Researcher: The target is a response regulatory domain-containing protein from Bacteroidota, possibly just one domain of it: METGTAQQRITLAFINDNSPILDLNCDNLVASGLEVLFRSENIEDGLSQLSALKELPKVCIIDLDFYNKNVLVQLQKLRTQYPTIKLIAHSDIDTEKTVKSLLEIGFAGYLLIGSDADDFRKAIEVATK

The starting binder is an antibody Fv: VH: QVQLVQSGAEVKKPGSSVKVSCKASGYTFSLYAISWVRQAPGQGLEYLGIIILILDKTNYNEKFKGRVTITADKSTSTAYMELSSLRSEDTAVYYCARQRNPFFFGSNPDFVWGQGTMVTVSS VL: DVVMTQSPLSLPVTLGQPASISCRSSQSLLDNGYSIYLYWFQQRPGQSPRRLIYEGSKRFSGVPDRFSGSGSGTDFTLKISRVEAEDVGVYYCMQSLELPYTFGQGTKLEIK

Predicted complex (target, then binder):
Amino acid sequence: METGTAQQRITLAFINDNSPILDLNCDNLVASGLEVLFRSENIEDGLSQLSALKELPKVCIIDLDFYNKNVLVQLQKLRTQYPTIKLIAHSDIDTEKTVKSLLEIGFAGYLLIGSDADDFRKAIEVATK
Amino acid sequence: QVQLVQSGAEVKKPGSSVKVSCKASGYTFSLYAISWVRQAPGQGLEYLGIIILILDKTNYNEKFKGRVTITADKSTSTAYMELSSLRSEDTAVYYCARQRNPFFFGSNPDFVWGQGTMVTVSS
Amino acid sequence: DVVMTQSPLSLPVTLGQPASISCRSSQSLLDNGYSIYLYWFQQRPGQSPRRLIYEGSKRFSGVPDRFSGSGSGTDFTLKISRVEAEDVGVYYCMQSLELPYTFGQGTKLEIK
Repeated sequence: METGTAQQRITLAFINDNSPILDLNCDNLVASGLEVLFRSENIEDGLSQLSALKELPKVCIIDLDFYNKNVLVQLQKLRTQYPTIKLIAHSDIDTEKTVKSLLEIGFAGYLLIGSDADDFRKAIEVATK
Repeated sequence: QVQLVQSGAEVKKPGSSVKVSCKASGYTFSLYAISWVRQAPGQGLEYLGIIILILDKTNYNEKFKGRVTITADKSTSTAYMELSSLRSEDTAVYYCARQRNPFFFGSNPDFVWGQGTMVTVSS
Repeated sequence: DVVMTQSPLSLPVTLGQPASISCRSSQSLLDNGYSIYLYWFQQRPGQSPRRLIYEGSKRFSGVPDRFSGSGSGTDFTLKISRVEAEDVGVYYCMQSLELPYTFGQGTKLEIK
């Protein structure tokens, strides 16, 4: 059990991490004091890695550069199994339908492709308040 | 490009209500928020409230809570602000403004103002 | 509510000279050491406000580079490196840290 009053680091995971731009942003976030617990190449691997952790990440950043019905089912599974994790999408798909689906699943934020480390930090900050 | 066009000036009697419209164009309406701000003659800016369209949630300045209602019609890309129980001190220019949806990050924050609507409250 | 205080409230400036406007907040607008919840707006005579600066120092598209913003925490500054006639108007800072958003009183910039 942890205390909430002192130098707690925000812990992250990157899930479905198939974008090269995330390497740079991940490096910048680590340099600024955030801790990345893992990076997975797909959502199933991400679920598997989450199940093996003793302490869950505070935030999962999920790359949605591929949209299909199976992704939404996997995201719902993630939400259902880990209700305390804050979910942030990273994608170039910004239609109203897609955004509403993510909100209904319980996503806390949405990072557009091309976001820099400042944008990532702001999204993480908003999601964890 | 991005435009917010507001309804025309209104002259109202004390105790009545006014409803100002704000029609948006040039962007995907539901992905942004619409704020309302007023400016009494010769005075500074005063925030009234906001509607976050994708969430269908509103937040009001407590000073105006109970008298201000902010709504939107997504099919016409139009936001509305209604102020009830008007008093002479409600005489002001009323502005709508589009601002970043707090859910989205990585786009330039776009704070775009409408042209304003003069509301005059007099006997 | 977060109280925003501007100074000066009136700023006469000679054309071509610099101008500096101060804005102070009643609580820090720098969240978790990185995000800055501070805007600057310009309102020319007879017009609606227009956007100038976001996040304390970032210029909106189309804003001339003679405008710059700086500061952190509770103290912020808008600078105009060389004032032009078109810069006449009232300048407002606004905090977006918490609802309701609040404005400074405005600084009226005039050519003397």

Where do they meet?

Modeller: The structures and outcomes here are a model's predictions, plausible but not verified by measurement. H: and L: mark the binder's heavy and light chains, each numbered sequentially, and unprefixed residues are the target's.

H:F103, H:F104 and H:F105 in CDR-H3 lie against the strand around Y110 and its flanking helices. CDR-H1 and CDR-H2 meet the helix carrying E96, V99 and L103, while CDR-L1 faces a charged stretch from R121 to K129.

Researcher: H:F104 rests on V99 and Y110, while L:S35 touches K122 and hydrogen-bonds to E125. Evaluate H:F104L/L:S35N: better binder, worse binder, or equivalent?

Modeller: A far worse binder, by prediction. The candidate has no reliable placement on the target, so contacts can't show which swap is responsible.

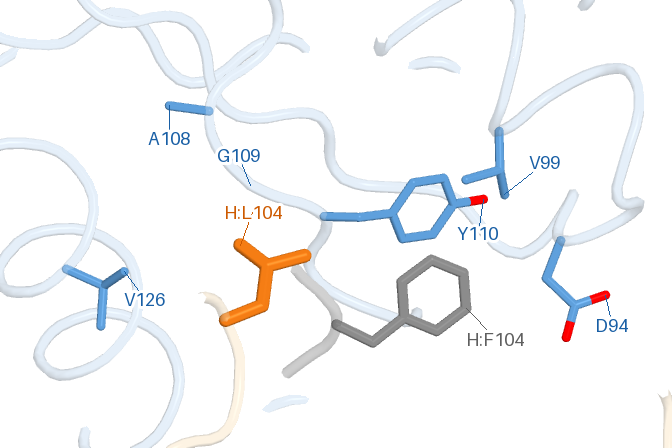
H:F104L near V99 and Y110, overlaid on the parent's pose, with the old side chain gray, the new one orange and target residues blue. These views use one predicted model apiece and draw its polar contacts as dashes; some don't hold up in repeat predictions, and the text doesn't count them.

Researcher: In CDR-L1, L:N32 leans on E125 and L:G33 has no lasting contact. What's L:N32G/L:G33E likely to do to binding?

Modeller: Likely enhance it greatly, and this becomes the parent sequence. L:G32 only grazes E125, but L:E33 and L:Y34 gain backbone hydrogen bonds to it, and the acidic L:D31 no longer sits beside it. Moving the glycine may let the loop fit the helix better, though neither swap is tested alone.

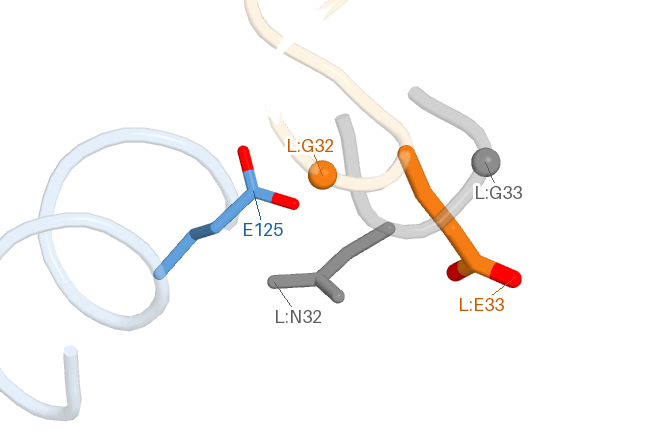
L:N32G/L:G33E beside E125.

Researcher: H:F103 contacts V99, L103 and F107 through Y110, and H:F105 contacts L111, K122, A123 and V126. Both pair with the strand's backbone. Say whether H:F103L/H:F105I hurts or helps binding.

Modeller: It's predicted to hurt badly. Both backbone bonds to Y110 survive, but the leucine's packing shrinks to L103. The isoleucine gains D119 while losing K122, V126 and the bond to L112. Smaller aliphatic groups probably can't cover what the rings do.

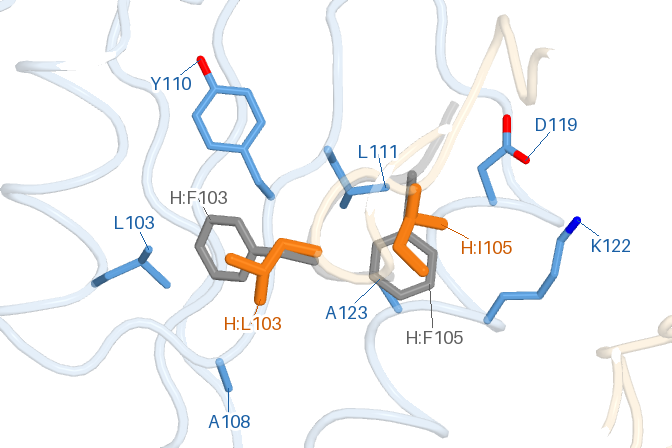
H:F103L/H:F105I among L103, Y110, L111 and A123.

Researcher: H:L31 in CDR-H1 lies against D94, T95, E96 and V99, and L:G32 grazes E125. Is H:L31K/L:G32V better, worse, or equivalent?

Modeller: Far worse in the model, with no dependable pose. Lysine may suit V99 poorly, or valine may restrict a turn that glycine allows, but both are conjecture.

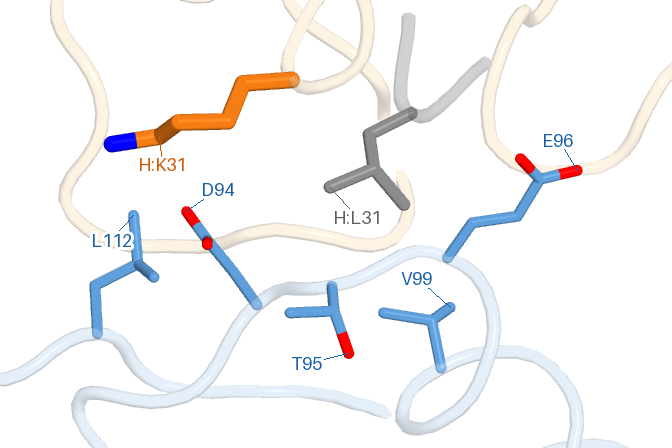
H:L31K near D94, T95, E96 and V99.

Researcher: H:G106 in CDR-H3 brushes S115 and D119, and L:E33 has its backbone bond to E125. What's H:G106S/L:E33I likely to do?

Modeller: Likely diminish binding sharply. Either swap could alter its loop's shape, but the complex is too uncertain to offer an explanation.

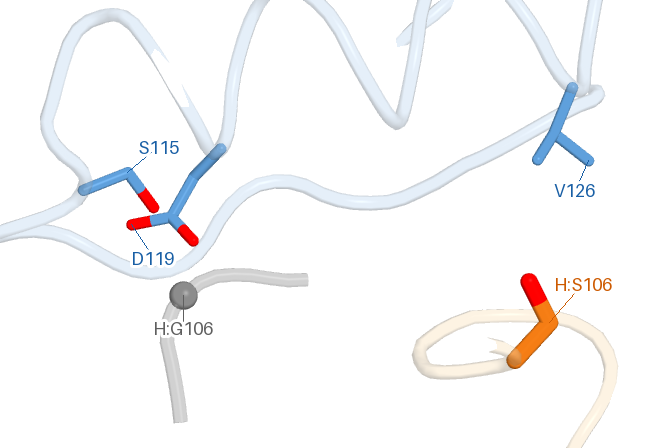
H:G106S near S115 and D119, overlaid on the parent's pose.

Researcher: Take that same glycine, beside S115 and D119, together with L:D31, which forms a salt bridge with K129. Does H:G106S/L:D31Y hurt or help?

Modeller: It's expected to hurt greatly, again without a trustworthy pose. H:G106S is shared with the previous candidate, which makes it a suspect without isolating it.

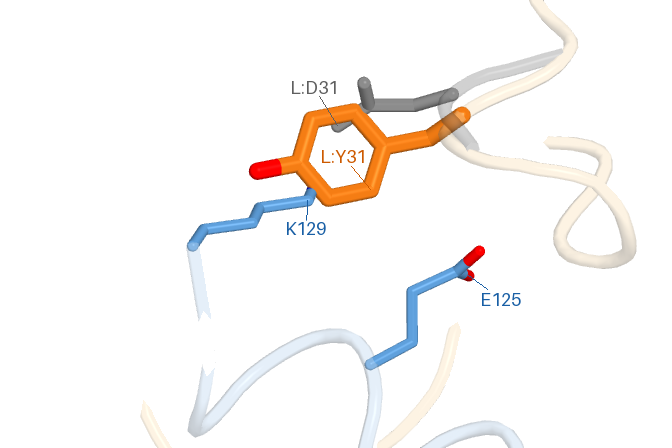
L:D31Y near E125 and K129, overlaid on the parent's pose.

Researcher: L:D31 pairs with K129, and L:S35 hydrogen-bonds to E125. Evaluate L:D31Y/L:S35N: better, worse, or equivalent?

Modeller: A better binder, as predicted, and the new parent sequence. Tyrosine gives up the salt bridge and only skims E125, V126 and K129. Asparagine keeps a hydrogen bond to E125, adds a backbone one, and lies against K122 while bonding to its backbone. That richer network may outweigh the lost charge pair. Both swaps appeared in poor candidates earlier, so their partners there, or the surrounding sequence, probably mattered.

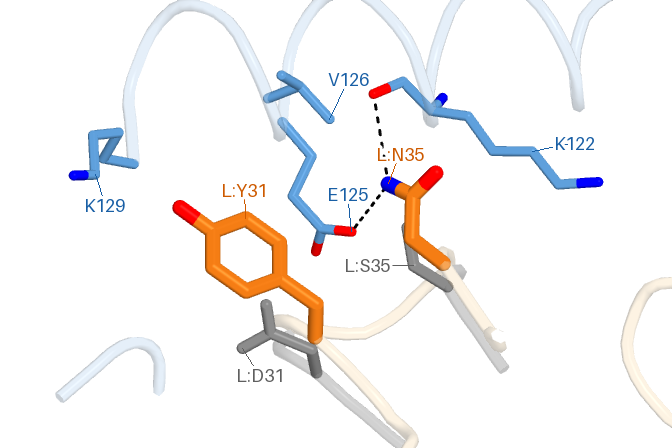
L:D31Y/L:S35N with K122, E125, V126 and K129.

Researcher: Now H:G106 brushes L112, S115 and D119, and L:E33 still bonds to E125. What's H:G106S/L:E33I likely to do on this parent?

Modeller: Likely diminish binding severely here too. The binder shifts: L:I33 makes its backbone bond to D118 instead, and the serine just reaches D119. Some contacts appear elsewhere, but H:F103 loses F107 and H:F105 loses L111, suggesting a less well seated hydrophobic core.

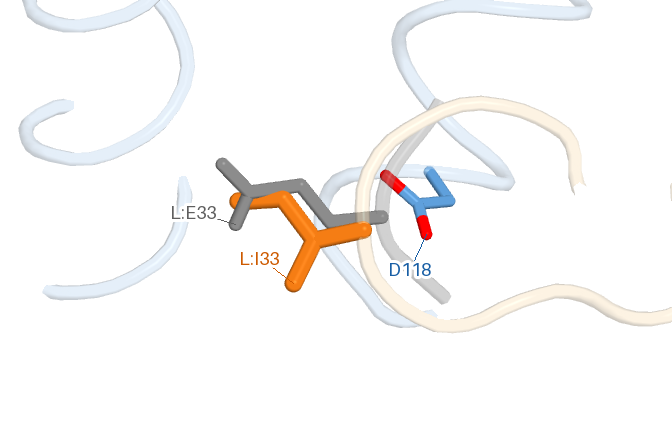
L:E33I near D118, with the parent overlaid on the candidate's pose.

Researcher: H:A33 in CDR-H1 has no consistent contact, and L:Y31 skims E125, V126 and K129. Say whether H:A33N/L:Y31W hurts or helps.

Modeller: It helps, in the prediction, and both swaps join the parent sequence. Tryptophan settles against all three residues, plausibly because its larger ring spans the valine and the charged side chains' carbon stems. H:F104 loses a contact with L112. H:N33 stays off the target, but an indirect contribution can't be excluded.

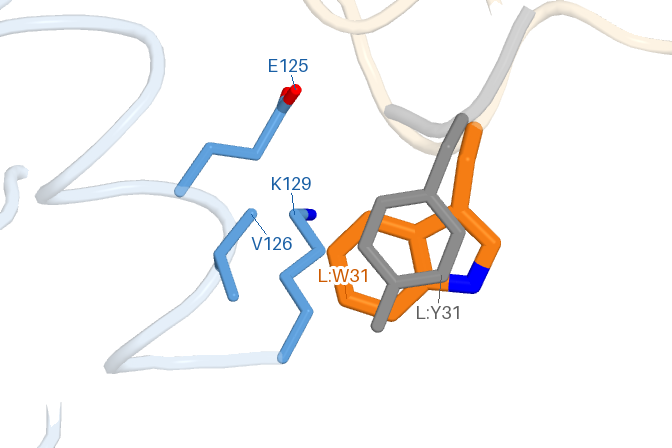
L:Y31W beside E125, V126 and K129.

Researcher: L:G32 lightly touches E125 and K129. L:Y34 lies along R121, K122 and E125, with a backbone bond to E125. Is L:G32Y/L:Y34R better, worse, or equivalent?

Modeller: Far worse, as modelled. The new tyrosine reaches K129, but arginine puts a positive charge near R121, and L:E33, L:R34 and L:N35 all lack their former backbone bonds to E125. Repulsion, a reshaped loop or both could be responsible.

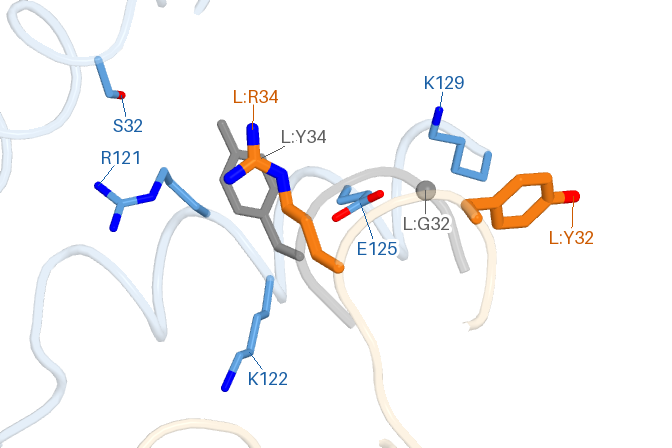
L:G32Y/L:Y34R with R121, K122, E125 and K129.

Researcher: H:F103 covers V99, L103 and F107 through Y110, while L:N35 bonds to K122 and E125. What's H:F103I/L:N35Q likely to do?

Modeller: Likely weaken binding a great deal. Isoleucine keeps the Y110 backbone bond but packs against only L103 and G109. Glutamine hardly touches K122 or E125, and L:Y34 loses K122. The isoleucine seems too small, and the glutamine too long to position its amide.

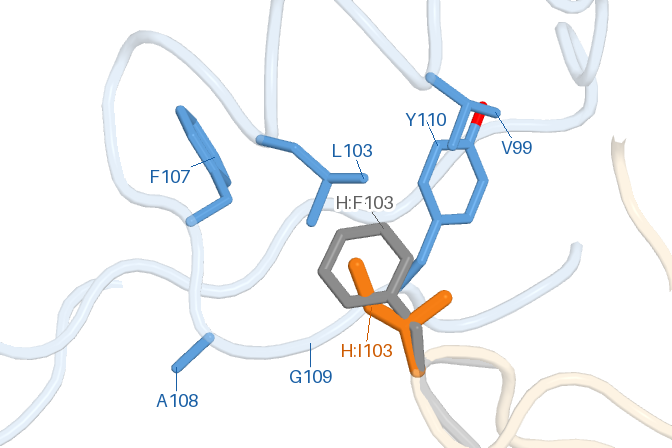
H:F103I among V99, L103 and F107 through Y110.

Researcher: H:G106 brushes L112, S115 and D119, and L:W31 rests on E125, V126 and K129. Does H:G106H/L:W31D hurt or help?

Modeller: It hurts predicted binding. Histidine meets L112, and aspartate regains the K129 salt bridge along with a backbone bond, but leaves E125 and V126. Broad coverage there may be worth more than a charge pair, although the histidine could carry its own cost.

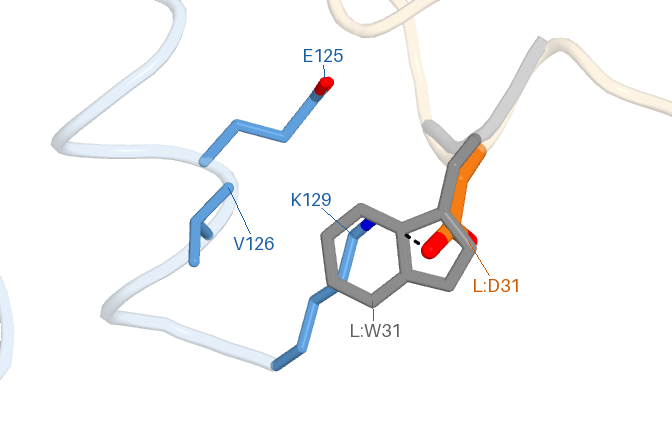
L:W31D beside E125, V126 and K129.

Researcher: H:F103 has its hydrophobic patch around L103, and L:Y34 contacts R121, K122 and E125. Evaluate H:F103Q/L:Y34H: better, worse, or equivalent?

Modeller: Computed to be far worse. Glutamine retains only the Y110 backbone bond, probably because a polar side chain suits that patch poorly. Histidine keeps R121 and E125 but loses K122, while L:W31 loses V126 and the charge of L:E33 comes near E125. Either chain could contribute.

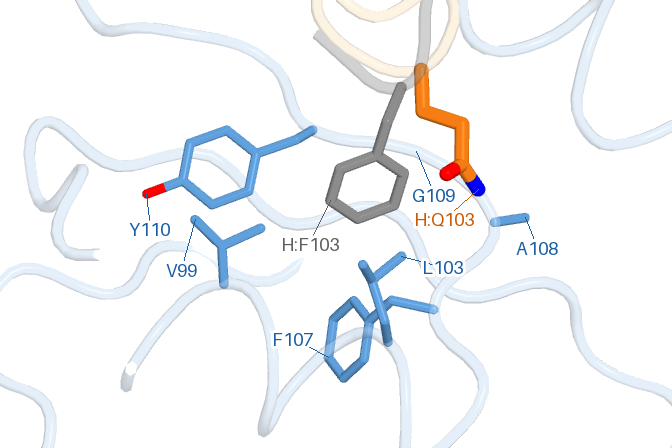
H:F103Q with V99, L103, F107 and Y110.

Researcher: H:S30 in CDR-H1 touches and hydrogen-bonds to E96, and H:I54 in CDR-H2 sits against V99, K100 and L103. What's H:S30N/H:I54W likely to do?

Modeller: Likely diminish binding. Asparagine preserves the E96 contacts, but tryptophan keeps only L103, and the framework residue H:K74 loses a salt bridge with E96. The bulky ring may fit this helix less closely, and contacts gained elsewhere apparently don't compensate.

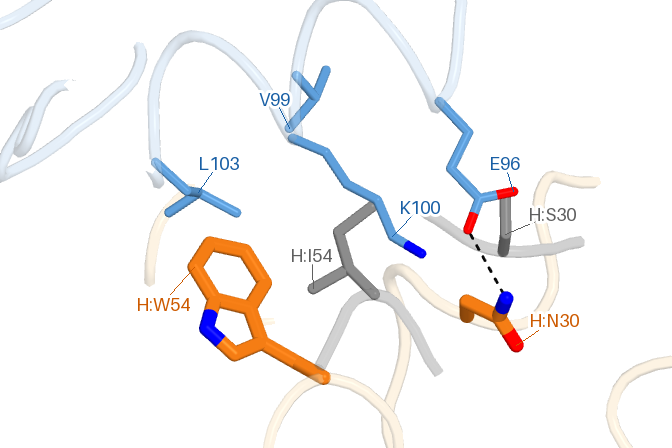
H:S30N/H:I54W with E96, V99, K100 and L103.

Researcher: L:N35 bonds to K122 and E125, and nearby L:Y37 just reaches V126. Say whether L:N35S/L:Y37W hurts or helps.

Modeller: It's predicted to hurt greatly. Serine holds E125 but not K122, L:Y34 also loses K122, and tryptophan finds no stable contact. A looser hold on that lysine may matter, though earlier parents managed with serine, so the added bulk is also suspect.

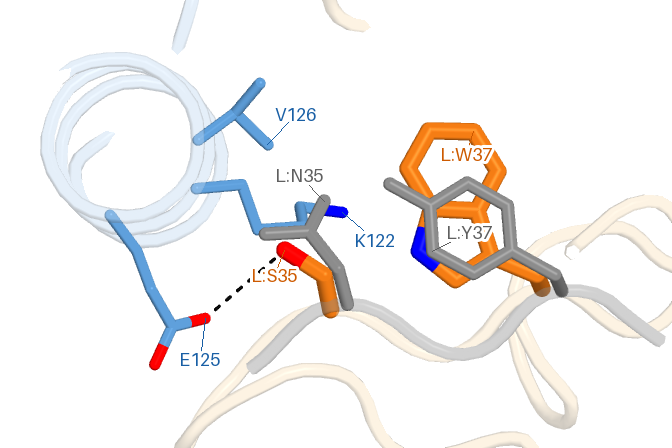
L:N35S/L:Y37W near K122, E125 and V126.

Researcher: H:F104 rests on V99 and Y110, and L:N35 has its bonds to K122 and E125. Is H:F104V/L:N35L better, worse, or equivalent?

Modeller: Far worse, by prediction. Valine trades V99 and Y110 for L112. Leucine still touches K122, but the hydrogen bonds are gone, as fits a side chain with no amide. Lost ring packing and lost polar bonds may both count.

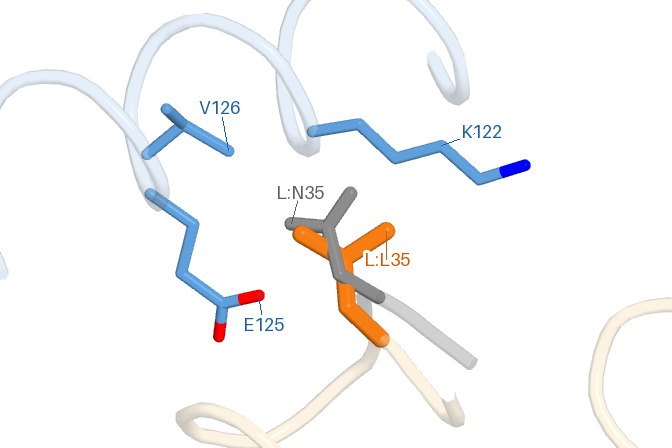
L:N35L beside K122, E125 and V126.

Researcher: H:F104 contacts V99 and Y110, and H:F105 sits among L111, K122, A123 and V126. What's H:F104W/H:F105H likely to do?

Modeller: Likely diminish binding sharply. Yet tryptophan adds L112, and histidine loses only K122 while keeping both backbone bonds, so the contacts don't explain so large a drop. Burying a more polar ring is one possible cost.

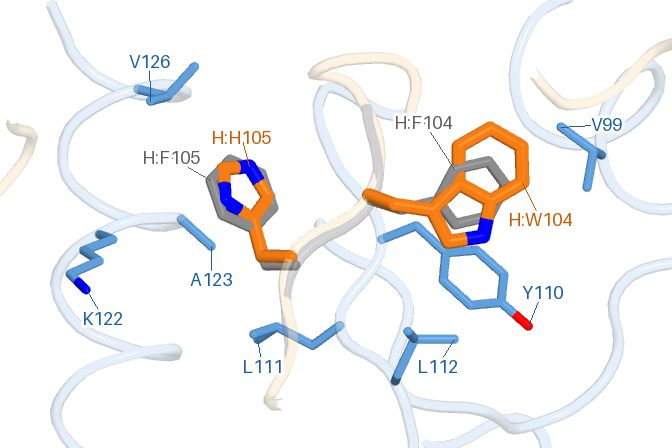
H:F104W/H:F105H among V99, Y110, L111, L112 and V126.

Researcher: Which sequence ranks highest overall?

Modeller: The one carrying H:A33N/L:D31W/L:N32G/L:G33E/L:S35N, which has a confidently modelled interface and is predicted to bind far better than the start: VH: QVQLVQSGAEVKKPGSSVKVSCKASGYTFSLYNISWVRQAPGQGLEYLGIIILILDKTNYNEKFKGRVTITADKSTSTAYMELSSLRSEDTAVYYCARQRNPFFFGSNPDFVWGQGTMVTVSS VL: DVVMTQSPLSLPVTLGQPASISCRSSQSLLWGEYNIYLYWFQQRPGQSPRRLIYEGSKRFSGVPDRFSGSGSGTDFTLKISRVEAEDVGVYYCMQSLELPYTFGQGTKLEIK

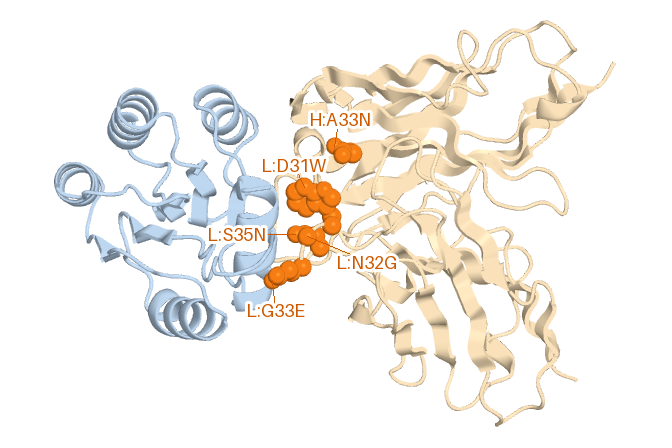
The whole final complex, with the target pale blue, the binder pale orange and side chains that differ from the start as orange spheres.

Researcher: What does this target want from a binder?

Modeller: The predictions favor a core of phenylalanines, H:F103, H:F104 and H:F105, with the outer two pairing backbone to backbone with the target's strand. Beside it they favor aliphatic H:L31 and H:I54 against V99, and a hydrogen-bonding group such as H:S30 at E96.

Along R121 to K129, they favor a broad ring at L:W31, a flexible L:G32, backbone bonds to E125 from L:E33 and L:Y34, and the short amide of L:N35. L:E55 and L:K58 supply opposite charges for K122 and D118.

They disfavor smaller or more polar core residues, replacing H:G106 or L:G32, extra bulk at H:I54 or L:Y37, and positive charge facing R121. Every candidate carries two swaps, so each single-position preference remains an inference.